# Mutating a minibinder against a plasmid stabilization protein

The binder covered two helices of its target, a plasmid stabilization protein, along with the loop between them and an N-terminal strand. This surface mixed hydrophobic side chains with polar and acidic ones.

Target sequence: MTYSFHPDAEVELNASVDYYQECKDGLGAEFAYEVQKTIQRILEYPTAWQKLDEEIRRCLTNRFPFGIIYYQRDNEIIILAVMQLHRKPNYWKERKI

Starting binder, a helical design of 63 residues: MSQLLILKYLARYIIKRTSSPALIRLIRRSIREVKKNPGNPKLTQEVFELFSSTFEEVKKENQ

Structure prediction before any mutation:
């Protein structure tokens, strides 16, 4: 099983990495690492995480106040958002086609 | 490629914080191999596992 980022989720990942790197040298890489670990949990158990609707799920990061919003299409996980949890719920809904 | 994005952040962290020429060459070679083989998820996963364990070791060494 493979995965890819929606373009807007890539923007969110990059922006959050930059934010944490500005907070502390190396913290950006720690954030990226936590996102990778969260994606690995999704790839291993794609249906284990909280459903947000019929097809879309959220897996929380273990560090940082983030959730990885995703769905599965064929043998691929599509990352819809790298979401800060204080943001408006469902802002990513327009990204799914 | 989406898979390379996180690998590159980890590689930059590792390379900046180690003095081992052998480790730097390994990290750079690993990025190059993933780039050359974009449709090989087994290779990409092996590289993520390598970078993850290396990241943890370098982080401990640079507390």
């Amino acid at each position: 099983m493979t995965y890819s980022f929606h373009p807007d989720a890539e923007v969110e990942l990059n922006a959050s990495v930059d934010y944490y790197q500005e907070c502390k040298d190396g913290l950006g890489a720690e954030f990226a690492y936590e996102v990778q670990k969260t994606i690995q949990r999704i790839l291993e158990y794609p249906t284990a995480w909280q459903k947000l609707d019929e097809e879309i799920r959220r897996c929380l990061t273990n560090r940082f106040p983030f959730g990885i919003i995703y769905y599965q299409r064929d043998n691929e996980i599509i990352i819809l958002a790298v979401m800060q949890l204080h943001r408006k719920p469902n802002y990513w809904k327009e990204r799914k086609i | 490629m989406s898979q390379l994005l996180i690998l590159k952040y980890l590689a930059r962290y590792i390379i900046k914080r180690t003095s081992s020429p052998a480790l730097i060459r390994l990290i750079r070679r690993s990025i190059r191999e993933v780039k050359k083989n974009p449709g090989n998820p087994k290779l990409t996963q092996e590289v993520f596992e390598l970078f993850s364990s290396t990241f943890e070791e370098v982080k401990k060494e640079n507390q």

All structures and binding effects described here were computed, and none was measured experimentally. Each mutant was made from the parent, the best binder so far.

## Tyr13→Val and Phe48→Glu

Tyr13, in binder helix 1, lay against target Gly26 and Ala29, while Phe48, in helix 3, met target Gln36. Replacing both was predicted to be strongly deleterious. No reliable binding mode emerged. Lost aromatic packing was a plausible cause, though neither mutation was tested alone.

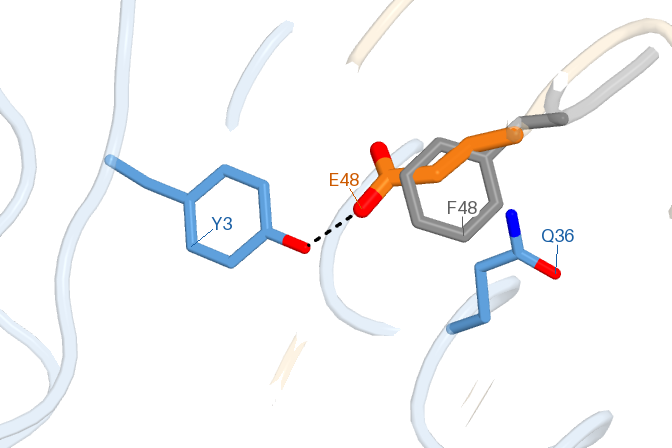
Phe48→Glu beside target Tyr3 and Gln36, with the old side chain gray, the new one orange and target residues blue. These views use one predicted model apiece and draw its polar contacts as dashes; a bond that most other predictions lack is treated as absent in the text.

## Leu5→His and Lys59→His

Leu5, in helix 1, contacted target Glu10 and Leu13; Lys59, in helix 3, touched target Glu30 near Arg63. This mutant was predicted to be highly deleterious. His59 still met Glu30, but His5 touched only target Asn14, the binder shifted, and its Ser2 lost hydrogen bonds to target Phe5 and Glu10. Polar histidine may have suited the Leu13 patch poorly.

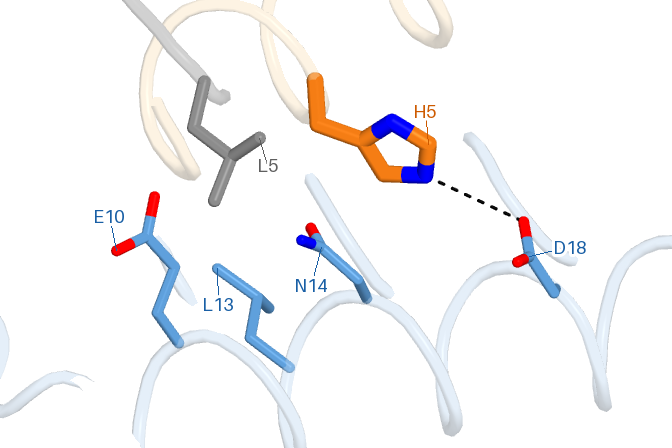
Leu5→His with target Glu10, Leu13, Asn14 and Asp18.

## Leu5→Ile and Tyr9→Glu

Leu5 rested on target Glu10 and Leu13. One turn along, Tyr9 hydrogen-bonded to target Asn14 and covered Val17 and Ala32. The pair was predicted to be beneficial and was carried forward. Ile5 added Asn14 to leucine's contacts, while Glu9 kept tyrosine's packing partners without its hydrogen bond. Broader packing by isoleucine may have helped, but the contributions were not separated.

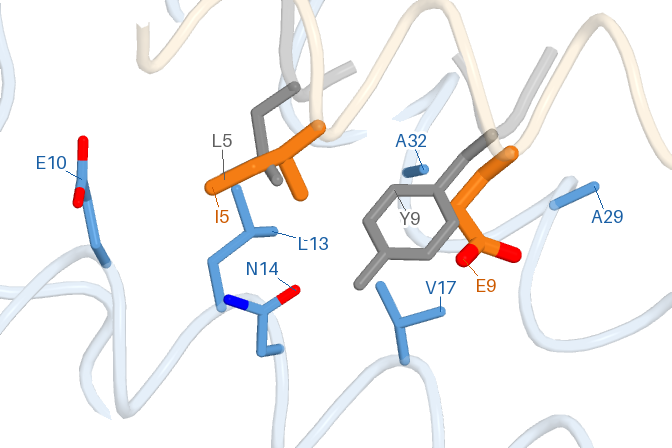
Leu5→Ile and Tyr9→Glu with target Glu10, Leu13, Asn14, Val17, Ala29 and Ala32.

## Ile5→Met and Lys16→Ile

Ile5 spanned target Glu10, Leu13 and Asn14, and Lys16, late in helix 1, formed a salt bridge with target Asp25. The predicted effect was strongly deleterious. Met5 lost Glu10, and Ile16 made no lasting contact. Either a poorer fit of flexible methionine or a hydrophobic residue beside the acidic loop could have been responsible.

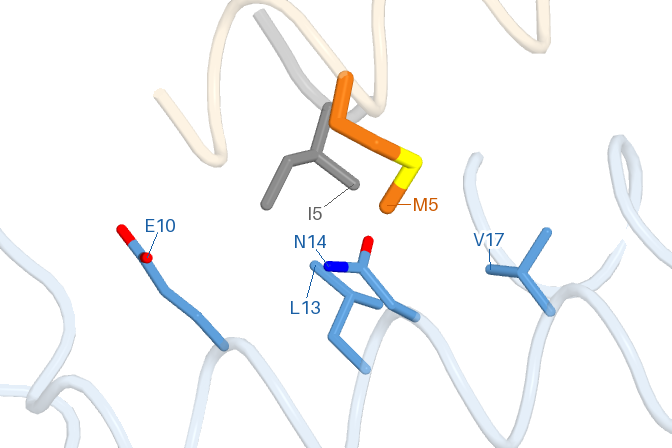
Ile5→Met with target Glu10, Leu13, Asn14 and Val17.

## Glu9→Gly and Lys59→Tyr

Glu9 lay on target Val17 and Ala32, and Lys59 sat near the like-charged target Arg63. Together, the mutations were predicted to be severely deleterious. Tyr59 hydrogen-bonded to target Glu30, but Gly9 only grazed target Ala29, and binder Gln3 lost its hydrogen bond to the target strand. Glycine probably removed useful packing and loosened the helix.

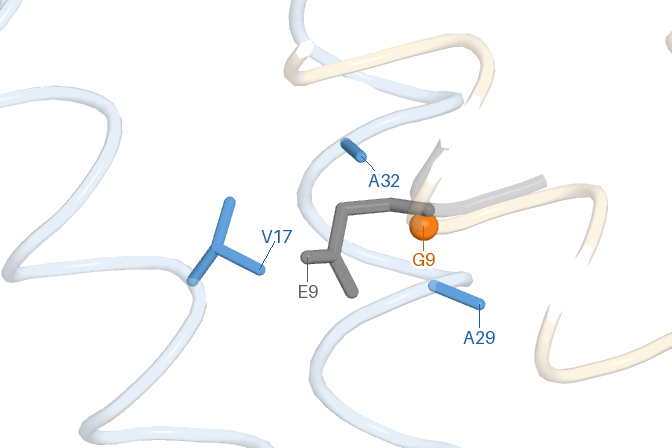
Glu9→Gly with target Val17, Ala29 and Ala32.

## Ser52→Ile

Ser52, in helix 3, touched target Tyr33. Isoleucine was predicted to be beneficial, and this mutant became the parent. Ile52 reached both Tyr33 and target Gln36, while binder Glu56 and Lys59 gained salt bridges to target Lys37 and Glu30, respectively. The larger nonpolar side chain likely seated helix 3 more snugly.

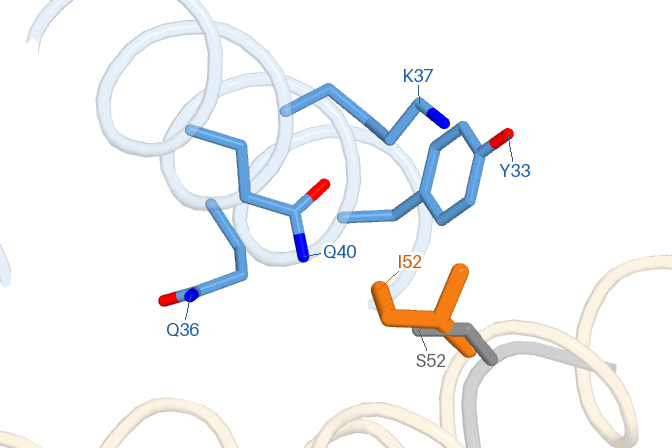
Ser52→Ile with target Tyr33, Gln36, Lys37 and Gln40.

## Phe55→Leu

Phe55, in helix 3, covered target Ala29, Glu30 and Tyr33. This single mutation was predicted to be strongly deleterious. The binder could no longer be placed with confidence, suggesting that leucine could not replace the ring's broad, flat surface.

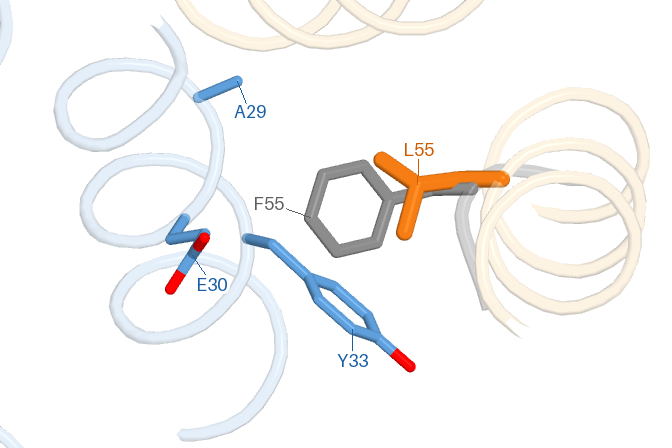
Phe55→Leu with target Ala29, Glu30 and Tyr33.

## Ser2→Gly and Lys59→Phe

Ser2, opening helix 1, touched target Phe5 and hydrogen-bonded to Glu10 through both backbone and side chain. Lys59 bridged to target Glu30 near Arg63. The combination was predicted to be beneficial, and both mutations were kept. Gly2 retained the backbone bond, and Phe59 leaned on Glu30. Relief of repulsion from Arg63 may have outweighed the lost salt bridge, although neither mutation was isolated.

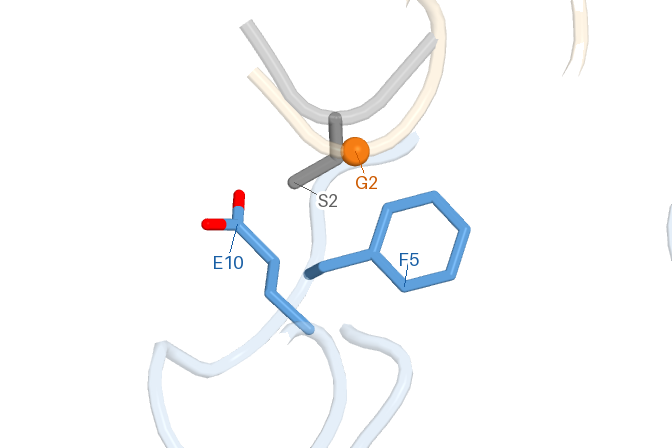
Ser2→Gly with target Phe5 and Glu10.

## Phe48→Leu

Phe48 rested against target Gln36. Leucine was predicted to be neutral, leaving the parent unchanged. It kept the same contact, so a ring seemed unnecessary here.

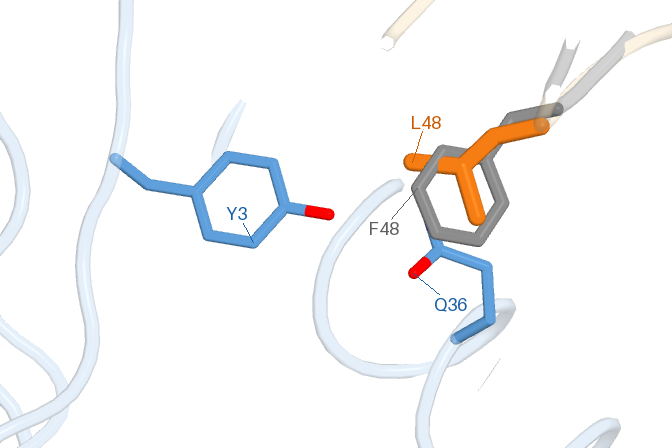
Phe48→Leu with target Tyr3 and Gln36.

## Ile6→Asn and Arg17→Tyr

In helix 1, Ile6 nestled among target Leu13, Ala32 and Gln36, and Arg17 paired with target Asp25. A strongly deleterious effect was predicted. No dependable complex was obtained. Placing an amide in a largely nonpolar site, removing the salt bridge, or both could explain this.

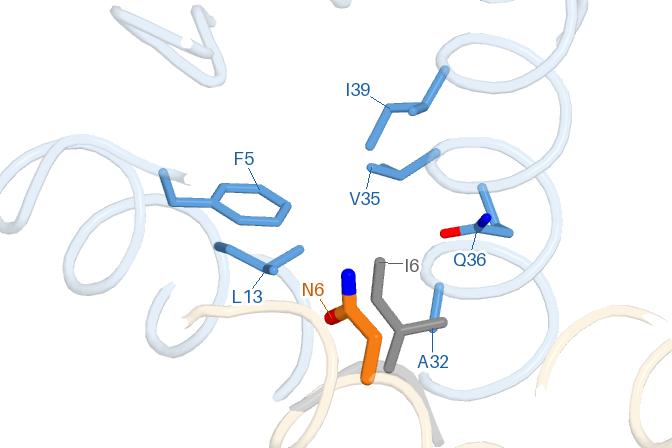
Ile6→Asn, overlaid on the parent's pose, with target Phe5, Leu13, Ala32, Val35, Gln36 and Ile39.

## Glu9→Phe

In this parent, Glu9 contacted target Val17, Gly28, Ala29 and Ala32. The mutation was predicted to be neutral and was not kept. Phe9 exchanged Ala32 for target Gln21, and binder Ile5 lost target Glu10. The extra bulk apparently just redistributed the packing.

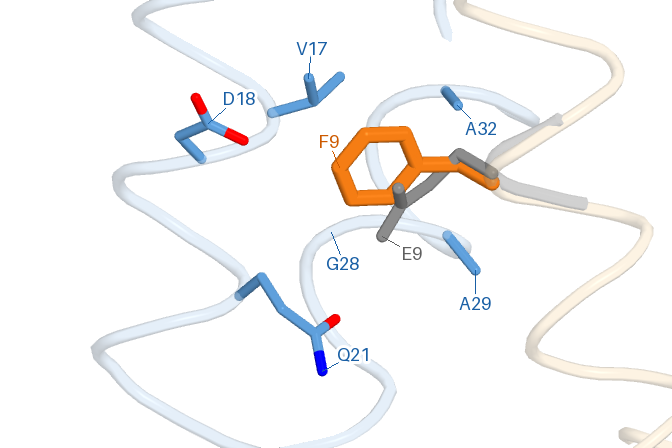
Glu9→Phe with target Val17, Asp18, Gln21, Gly28, Ala29 and Ala32.

## Glu9→Lys

Glu9, on the same patch around target Val17, had its charge reversed. The prediction was neutral, and the parent stood. Lys9 kept Val17 and formed a salt bridge with target Asp18, perhaps offsetting the packing it gave up.

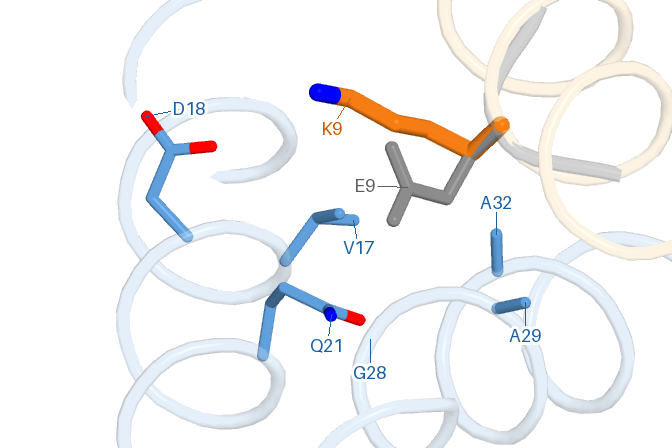
Glu9→Lys with target Val17, Asp18, Gln21, Gly28, Ala29 and Ala32.

## Glu33→Lys and Phe59→Tyr

Glu33, in binder helix 2, had no stable target contact, whereas Phe59 touched target Glu30. Predicted to be neutral, the pair was not retained. Lys33 also stayed off the interface. Tyr59 added a hydrogen bond to Glu30, possibly worth little in competition with water.

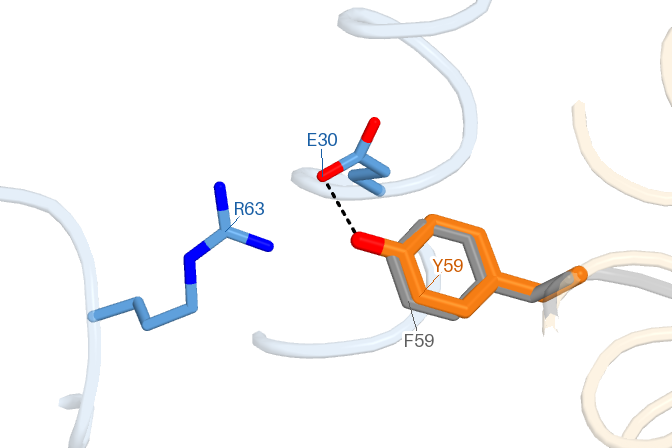
Phe59→Tyr with target Glu30 and Arg63.

## Met1→Asn and Phe55→Tyr

The binder's terminal Met1 brushed target Glu10, and Phe55 lay across target Ala29, Glu30 and Tyr33. This mutant was predicted to be neutral, so the parent remained. Asn1 stayed peripheral, while Tyr55 lost Glu30 but held Ala29 and Tyr33, consistent with the ring being what mattered.

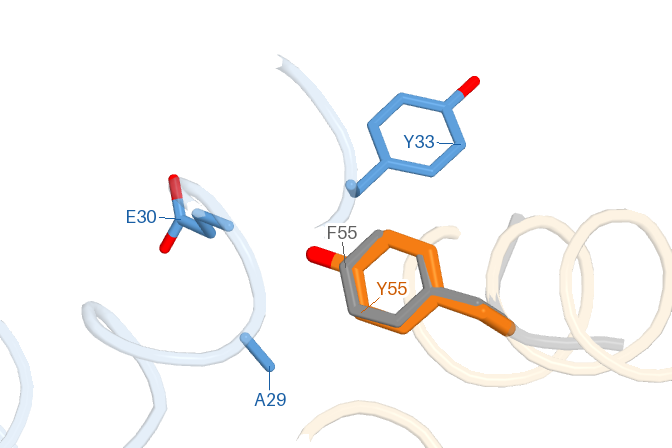
Phe55→Tyr with target Ala29, Glu30 and Tyr33.

## Lys16→Glu

Lys16 formed a salt bridge with target Asp25. Reversing its charge was predicted to be neutral, and lysine stayed. Glu16 sat near the like-charged Asp25, so the bridge appeared dispensable. Its loss alone therefore probably did not explain the Ile5→Met and Lys16→Ile result.

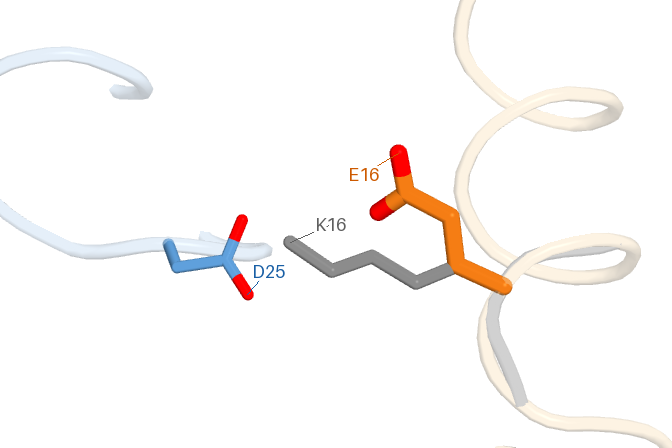
Lys16→Glu with target Asp25.

## Ile5→Val and Phe48→Val

Ile5 touched target Glu10, Leu13 and Asn14, and Phe48 met target Gln36. Shrinking both was predicted to be neutral and did not change the parent. Val5 kept Leu13 and Asn14, Val48 kept Gln36, and binder Leu10 gained target Ala29. Smaller nonpolar side chains seemed sufficient.

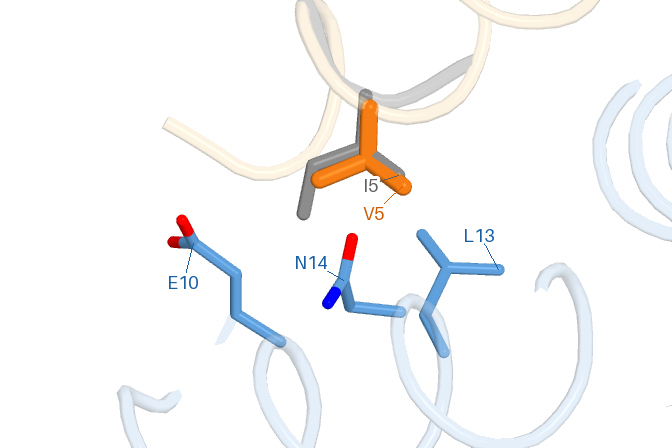
Ile5→Val with target Glu10, Leu13 and Asn14.

## Gly2→Glu and Arg17→Lys

The Gly2 backbone hydrogen-bonded to target Glu10, and Arg17 bridged to target Asp25. These mutations were predicted to be highly deleterious. Glu2 pressed against target Phe5 and the like-charged Glu10, while Lys17 scarcely reached Asp25. Binder Gln3 lost its hydrogen bond to the strand, and binder Glu9 lost some packing. Repulsion at one end of helix 1 and a lost salt bridge at the other may both have contributed.

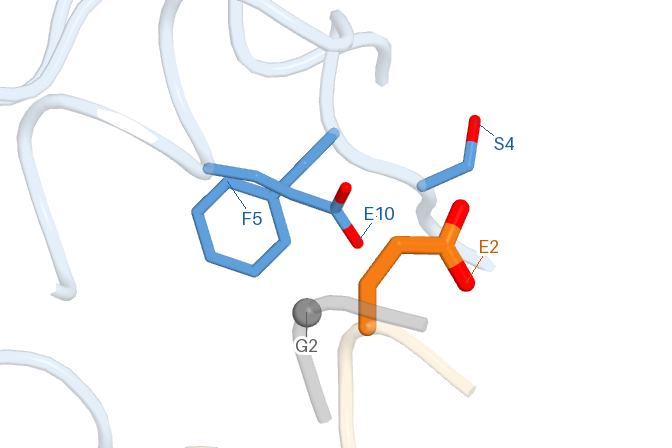
Gly2→Glu with target Ser4, Phe5 and Glu10.

## The final design and the target's preferences

The best design carried Ser2→Gly, Leu5→Ile, Tyr9→Glu, Ser52→Ile and Lys59→Phe. Together these were predicted to be strongly beneficial relative to the start, with a confidently modelled interface.

Final sequence: MGQLIILKELARYIIKRTSSPALIRLIRRSIREVKKNPGNPKLTQEVFELFISTFEEVFKENQ

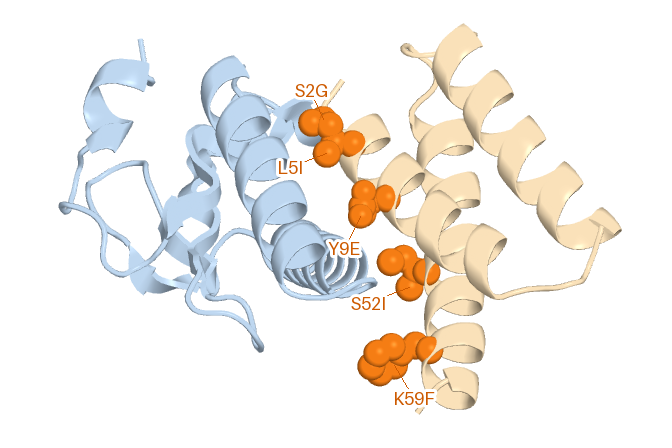
The final complex, with the target pale blue, the binder pale orange and the changed side chains as orange spheres.

On binder helix 3, the predictions favored an aromatic ring at position 55 and isoleucine over serine at 52, both against target Tyr33. These were the clearest preferences, each supported by a single mutation. Position 59 accepted phenylalanine or tyrosine beside target Glu30, and 48 tolerated smaller nonpolar residues.

On helix 1, where much of the evidence came from paired mutations, they favored isoleucine or valine at 5, isoleucine at 6, tyrosine at 13, and arginine at 17 facing target Asp25. Position 9 accepted varied side chains that reached target Val17, and the sign of the charge at 16 mattered little. The predictions argued against leucine at 55 and, less certainly, against glutamate at 2 or 48, histidine or methionine at 5, asparagine at 6 and glycine at 9.